An arginine on a loop of the target, a DUF3887 domain-containing protein from Chryseobacterium, met the starting nanobody (VHH) in several ways at once: through salt bridges to CDR3, a backbone hydrogen bond to CDR1 and packing against the framework. All structures and effects on binding described here were computed, not measured.

Target sequence: MEFLKFLEKLKISDFAGARNILAERIKVSATDDVLKTLAGSIHLDKNIEIFMTGFQITDNGNQYPMVQFKYTDDISPPKEVISVLFDENGNILGIKPMKQLN

Starting nanobody: QVQLVESGGALVQPGGSLRLSCAASGFTFSISVMRWYRQAPGKEREWVAAINPKGSLTTYEDSVKGRFTISRDDARNTVYLQMNSLKPEDTAVYYCAAARVPTGGGVPFDEEYQHWGQGTQVTVSS

Predicted complex (target, then binder):
């Protein structure tokens, strides 16, 4: 799965390799500084699992597959999720770490 | 408020060249990712090219690679699209779009940006 490969690249600070996994259209947003900040905002040392799957509908009316991951050691419902958006070919279009609100 | 004004669209022959401009105001241009999209009749708007704030990274949709070049001039708050070797399938309304570099942990998705220009028509026809 492309997101697990992306996380492995972040773990070893291979930001060019991580960026290459992303869809072409968002690579310009994934600078080394952005990827460093993302790496610091998630728990790269923890295992993740799929929590939820679905679609995100954009302002243009387009639908994109979306997967939410949770840390395997988190509670139910999870306090933290990572939402990942994909294109039709399975390339990563976006990554949003999110904390659940009270 | 954010304004994006595209210009330079024209009728050109196949194999021709055209340069589009997008004048931007109402936001901090120097920290923004700039993108070009296009929409052909009866089709959805599609991404064409993108450039990061420093201008050091550019990306292109596969069908335009090697033919189109995105660039930016921060002194003029303007982004450009140089289009060479134009084909009839490049016929579309071309839109400029702007997004800020994110402040949260994540890689933002570009279709959630709502700042678009009115577009400029490019027609490639014999």
């Amino acid at each position: 799965m492309e997101f697990l490969k992306f996380l492995e690249k972040l773990k070893i600070s291979d930001f060019a390799g991580a960026r290459n996994i992303l869809a072409e259209r968002i690579k310009v947003s994934a600078t080394d500084d952005v990827l460093k900040t993302l790496a610091g905002s998630i728990h790269l040392d923890k295992n993740i699992e799929i929590f939820m799957t679905g679609f995100q509908i954009t302002d243009n009316g387009n639908q994109y597959p979306m997967v939410q991951f949770k840390y395997t050691d988190d509670i139910s419902p999870p306090k933290e999720v990572i939402s990942v958006l994909f294109d039709e070919n399975g390339n990563i279009l976006g990554i949003k770490p999110m904390k659940q609100l009270n | 408020q954010v304004q994006l004004v595209e210009s330079g669209g024209a009728l050109v022959q196949p194999g021709g060249s055209l340069r589009l401009s997008c004048a931007a105001s109402g936001f901090t241009f120097s920290i923004s990712v700039m993108r070009w999209y296009r929409q052909a009749p009866g089709k959805e708007r599609e991404w064409v090219a993108a450039i990061n704030p420093k201008g050091s990274l550019t990306t292109y949709e596969d069908s335009v690679k090697g033919r189109f070049t995105i660039s930016r001039d921060d002194a003029r708050n303007t982004v450009y699209l140089q289009m060479n070797s134009l084909k009839p399938e490049d016929t579309a309304v071309y839109y400029c779009a702007a997004a800020r570099v994110p402040t949260g942990g994540g890689v933002p998705f570009d279709e959630e940006y709502q700042h678009w220009g009115q577009g400029t028509q490019v027609t490639v026809s014999s």

Residues were numbered sequentially along each chain, not by an antibody scheme, which made this arginine R25. Nearby, target V28 lay against CDR2, while CDR3 reached across the target's strands. Each mutant was made from, and compared with, the best design so far, termed the incumbent.

The first mutant combined G105->M and D110->W in CDR3. G105 had only grazed target T37, L38, S41 and P97, whereas D110 had formed a salt bridge with target R25. Predicted binding was reduced, and the starting design was kept. The complex could not be modelled with confidence, so the cost of trading a charged side chain for a bulky ring remained a conjecture.

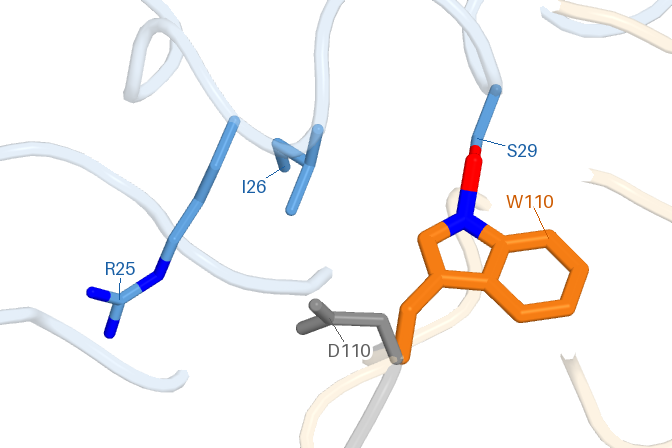
D110->W, with the old side chain in gray, the new one in orange and target R25, I26 and S29 in blue. Dashes in these pictures mark polar contacts in a single prediction; only those that persist from model to model count as bonds in the text.

G105->P was next paired with V107->I. G105 had made only glancing contacts, and V107 had rested on target I95, sharing a backbone hydrogen bond with it. Predicted binding was improved, and this mutant became the incumbent. P105 lay against target S41, and I107 kept the backbone bond while reaching target F6, L22, I26 and L38. The larger side chain probably filled this hydrophobic patch better, and proline may have stiffened the loop, although this comparison did not separate the two.

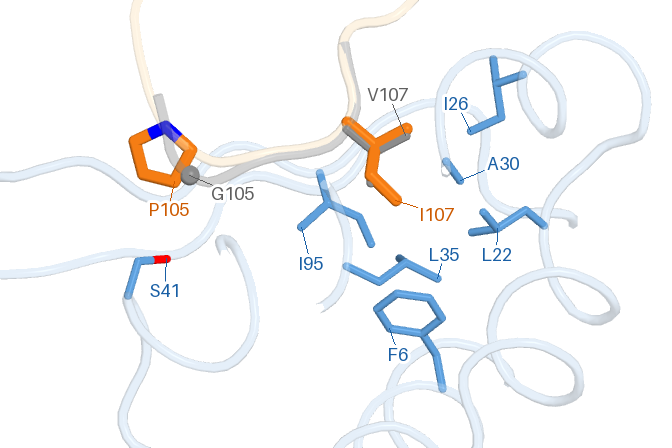
V107->I and G105->P with target F6, L22, I26, A30, L35, S41 and I95.

D110->S altered only the aspartate that had paired with target R25. By the model, the mutant was less likely to bind. Serine merely brushed target S29, and hydrogen bonds were lost from binder R35 to target R25 and S29, and from binder E111 to target T58. The aspartate thus appeared to steady neighbouring polar contacts as well as supplying its own.

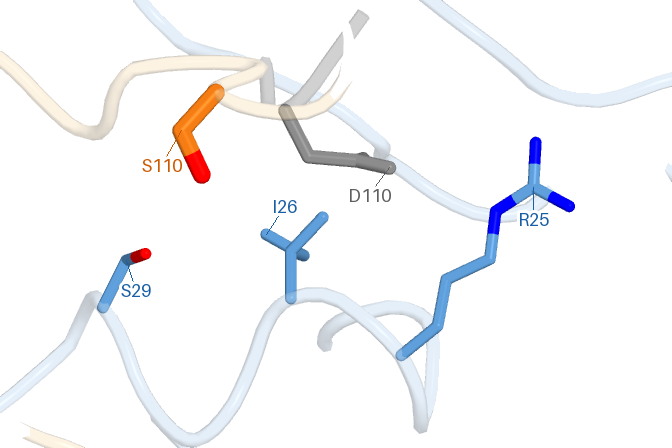
D110->S with target R25, I26 and S29.

In CDR1, R35->G replaced an arginine that had donated hydrogen bonds to target S29 and the backbone of target R25. Predicted binding was reduced. Glycine made no lasting contact, suggesting that the reach and donor groups of arginine were needed to engage this part of the target.

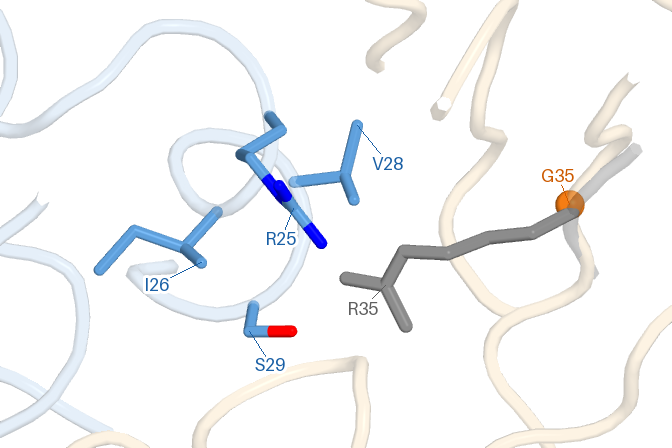
R35->G with target R25, I26, V28 and S29.

P105->G restored the original residue where proline had rested on target S41. The model rated this mutant less likely to bind. Glycine only skimmed target T37 and P97, and binder R35 lost its bond to the target R25 backbone. Because I107 was still present, the proline evidently had a value of its own, perhaps through both packing and restraint of CDR3.

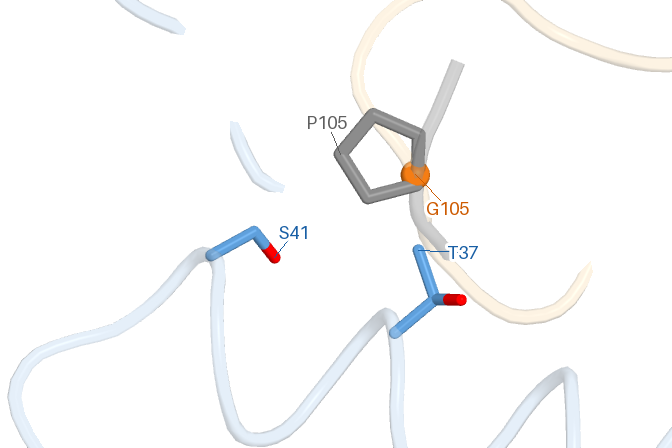
P105->G with target T37 and S41.

D110->L put a hydrophobic side chain in place of the salt bridge to target R25. Predicted binding was essentially unchanged, and the incumbent was retained. Leucine lay against target R25, I26, Y64 and L93 and made a backbone hydrogen bond with L93, although binder R35 lost its bond to target S29. Nonpolar packing apparently made up for the missing charge, as the small serine had not.

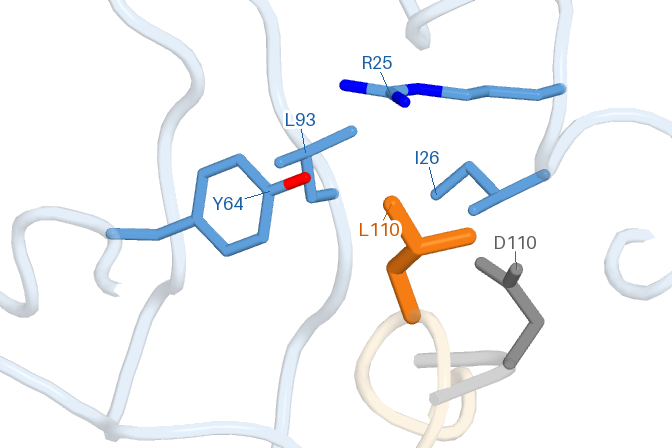
D110->L with target R25, I26, Y64 and L93.

N52->A in CDR2 was combined with F109->Y in CDR3. N52 had touched target V28, and F109 had lain across target R25, T58, Y64, L85 and L93. The mutant was more likely to bind, by the model, and both substitutions were carried forward. A52 still met V28, and Y109 kept target T58, L85 and L93. Binder D110 gained packing against R25, while binder E111 lost its salt bridge to that arginine and binder E112 its hydrogen bond to target Q56. Alanine may have suited the nonpolar valine better than an amide did, but the contacts did not clearly explain the gain.

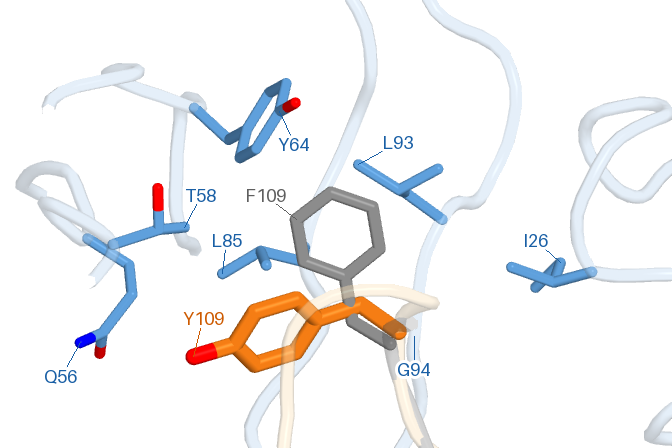
F109->Y with target I26, Q56, T58, Y64, L85, L93 and G94.

V33->L and D110->E each lengthened a side chain. V33, in CDR1, had sat against target V28, and D110 had both packed and paired with target R25. Predicted binding was greatly reduced. L33 touched target V28 and S29, and E110 preserved the salt bridge, so the contacts offered no obvious cause. A shift of binder L57 from target K27 to T31 hinted that added bulk at either position had displaced the nanobody.

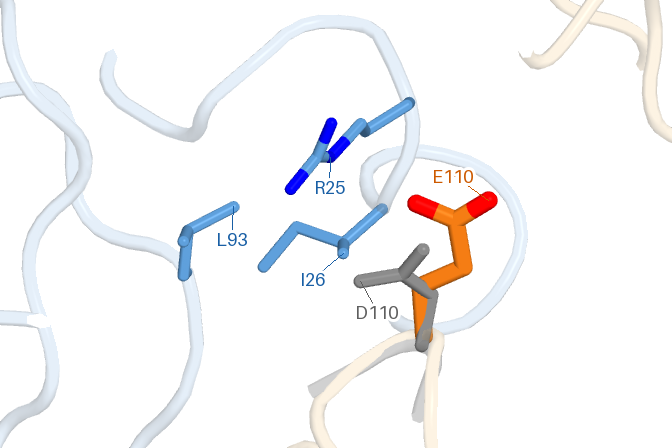
D110->E with target R25, I26 and L93.

Another mutant carried R35->K and P108->E. R35 had bonded to target S29 and the R25 backbone, while P108, in CDR3, had lightly touched target I26, S29 and L93. By the model, it was far less likely to bind. E108 gained a salt bridge to target K96, but K35 formed neither of the arginine's hydrogen bonds, and binder I107 lost contact with target F6 and L22. Lysine probably could not stand in for the branched guanidinium group, and removing proline may have altered the course of the loop.

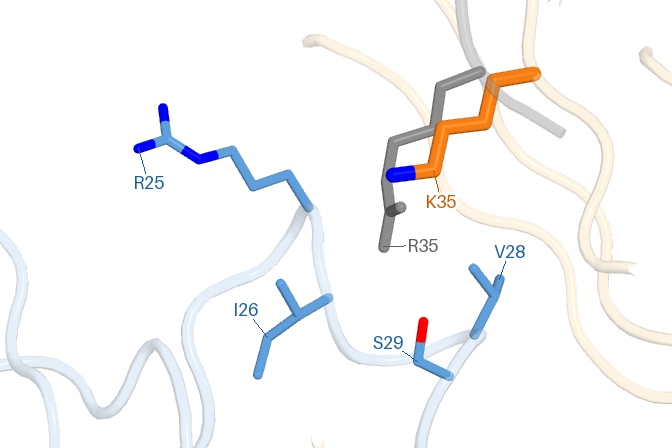
R35->K with target R25, I26, V28 and S29.

R35->L changed the same hydrogen-bonding arginine, together with I51->D at a CDR2 position that had scarcely reached target V28. Predicted binding was sharply reduced, and no reliable model of the complex emerged. A leucine side chain could donate no hydrogen bonds, and a charge at the usually inward-facing position 51 might have disturbed the fold, but either explanation was speculative.

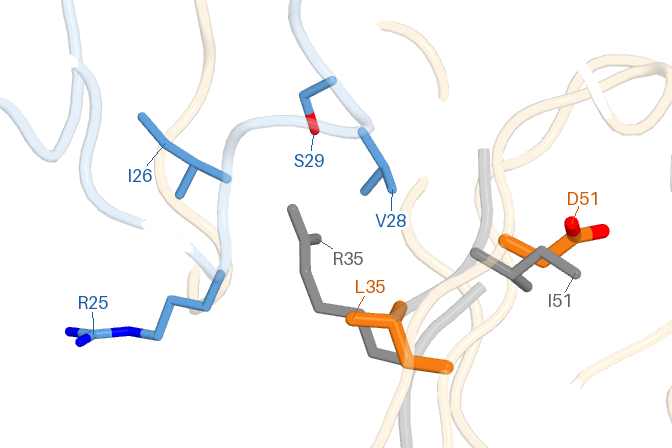
R35->L and I51->D with target R25, I26, V28 and S29.

L57->E in CDR2 accompanied E111->N in CDR3. L57 had covered target K27 and V28, and E111 had hydrogen-bonded to target T58 and N62 while lying against T58 and Y64. The model judged the mutant much less likely to bind. E57 retained only V28, N111 hardly reached target T58, D59 and N60, and binder T59 lost its bond to the target E24 backbone. The shorter, neutral amide presumably accepted hydrogen bonds less well here, and a charge beside V28 may have added to the cost.

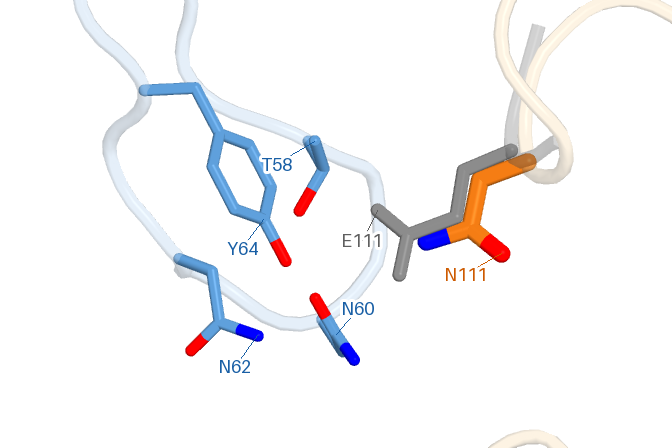
E111->N with target T58, N60, N62 and Y64.

A99->Q changed a residue at the base of CDR3 that had made no persistent contact with the target. Predicted binding was improved, and the mutant became the incumbent. Glutamine formed a hydrogen bond with target S29, already a partner of binder R35. It seemed long enough to span a gap that alanine had left, without disturbing other contacts.

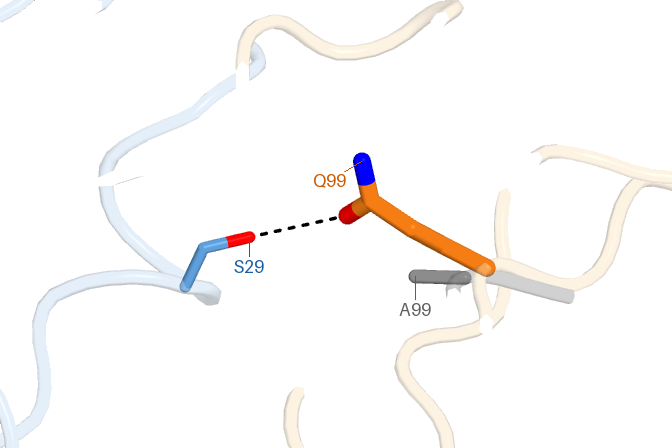
A99->Q with target S29.

D110->S and E111->D altered adjacent acidic residues. D110 had paired with target R25, and E111 had hydrogen-bonded to target T58, N60 and N62. For this mutant, predicted binding was reduced. S110 made a hydrogen bond to R25 in place of the salt bridge, D111 no longer reached N60, and binder Y109 lost target L93. The result agreed with that of serine alone, although the shorter acid may also have contributed.

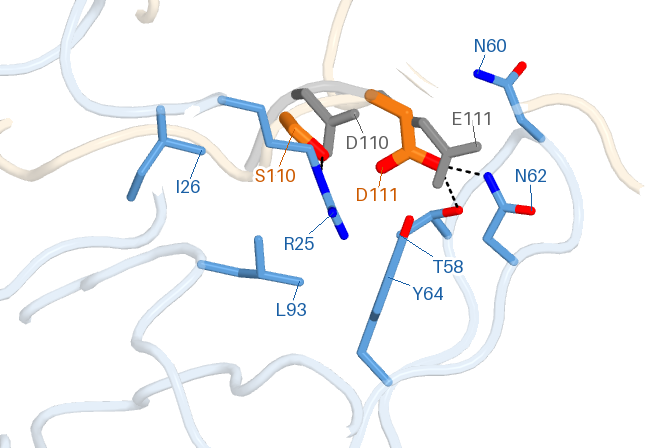
E111->D and D110->S with target R25, I26, T58, N60, N62, Y64 and L93.

In the binder's CDR2, T58->I was combined with G106->L in CDR3. The threonine had been marginally in contact with target V28, and the glycine with target V34, L38, I95 and P97. The mutant was far less likely to bind, by the model. I58 stayed peripheral and L106 met target K96, but binder I107 lost target L22 and A30, and binder P108 lost target S29. A side chain at position 106 may have levered the loop away from the hydrophobic patch.

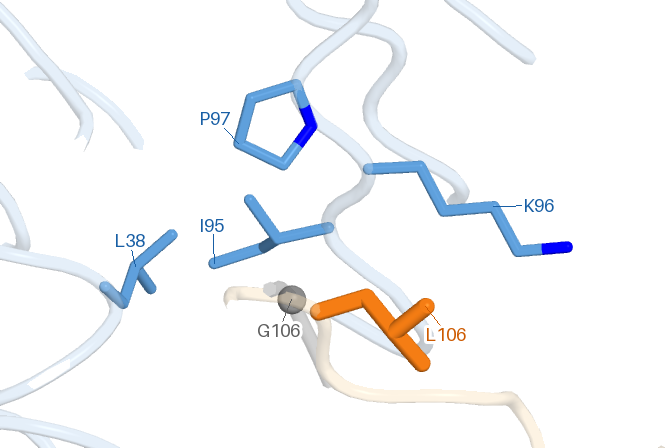
G106->L with target L38, I95, K96 and P97.

G106->L was also tested with P105->Q. The proline had rested on target S41 and P97, next to the glycine's faint contacts. Predicted binding was again greatly reduced. Q105 kept only S41, L106 met target K96, and binder I107 and P108 lost the same contacts as before. This recurrence implicated the shared leucine, although it was never tested alone and losing the proline probably carried its own cost.

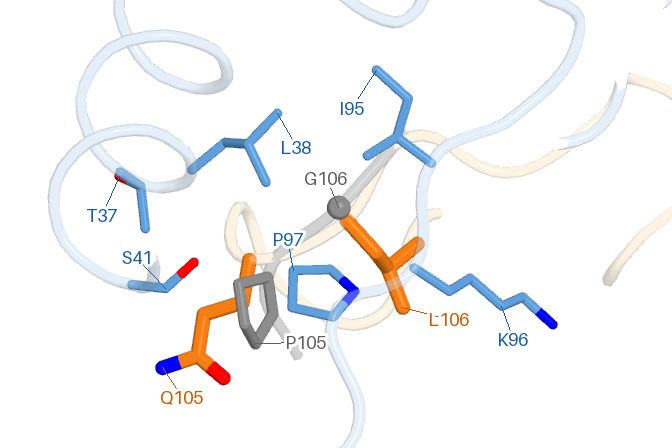
P105->Q and G106->L with target T37, L38, S41, I95, K96 and P97.

R35->Y was paired with P53->I in CDR2. R35 had held its hydrogen bonds to target R25 and S29, and P53 had just grazed target V28. By the model, the mutant was less likely to bind. Y35 only brushed target R25, V28 and S29, and I53 had no stable partner. As with glycine and lysine, loss of the arginine's hydrogen bonds was a plausible cause, though an effect of P53->I could not be excluded.

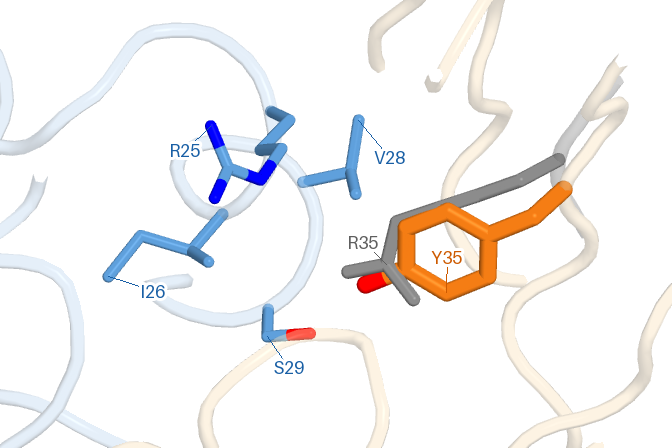
R35->Y with target R25, I26, V28 and S29.

A52->V enlarged the CDR2 alanine that had lain against target V28. Predicted binding was strongly reduced. Valine still touched V28, and the only contact lost was between binder T59 and target K27, which hardly explained so large an effect. The branched side chain may have crowded a tight space, since the unbranched alanine and the asparagine, which branches farther from the backbone, had both been accommodated.

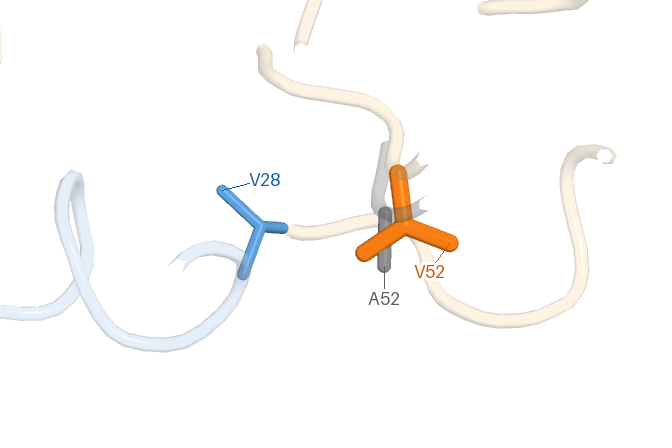
A52->V with target V28.

The best design overall was the incumbent carrying N52->A, A99->Q, G105->P, V107->I and F109->Y. By the model, it was far more likely to bind than the starting nanobody, and its interface was predicted with confidence.

Final nanobody: QVQLVESGGALVQPGGSLRLSCAASGFTFSISVMRWYRQAPGKEREWVAAIAPKGSLTTYEDSVKGRFTISRDDARNTVYLQMNSLKPEDTAVYYCAAQRVPTGPGIPYDEEYQHWGQGTQVTVSS

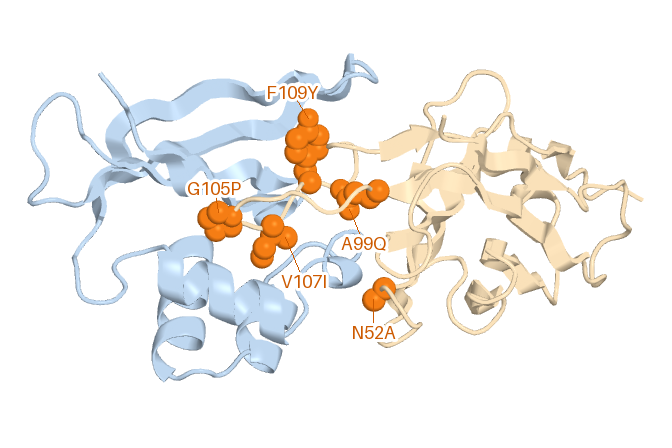
The final complex, with the target in pale blue, the binder in pale orange and the side chains that differ from the start as orange spheres.

Taken together, the predictions favored a CDR3 that laid a hydrophobic side chain, I107, against target F6, L22, A30 and L38 while bonding through its backbone to target I95. This anchor was best preceded by proline at 105 and, apparently, glycine at 106, and was followed by an aromatic residue at 109 over target T58, L85 and L93. Acidic residues completed the loop's contacts: D110 with target R25, the long E111 with target T58, N60 and N62, and E112 with target K96. Leucine was a roughly equal alternative at 110.

Around target S29, the predictions favored long hydrogen-bonding side chains, namely arginine at binder position 35 and glutamine at 99. Target V28 was best enclosed by the nonpolar binder residues V33, A50, A52 and L57, with binder W47 and T59 holding the adjacent target loop at E24 and R25. The predictions argued against replacing R35, placing valine at 52, or using glycine at 105 or serine at 110. Paired substitutions also cautioned, less directly, against bulk at 106 and shorter side chains at 111. New contacts with target K96 brought no net predicted benefit in the mutants where I107 lost part of its hydrophobic seat.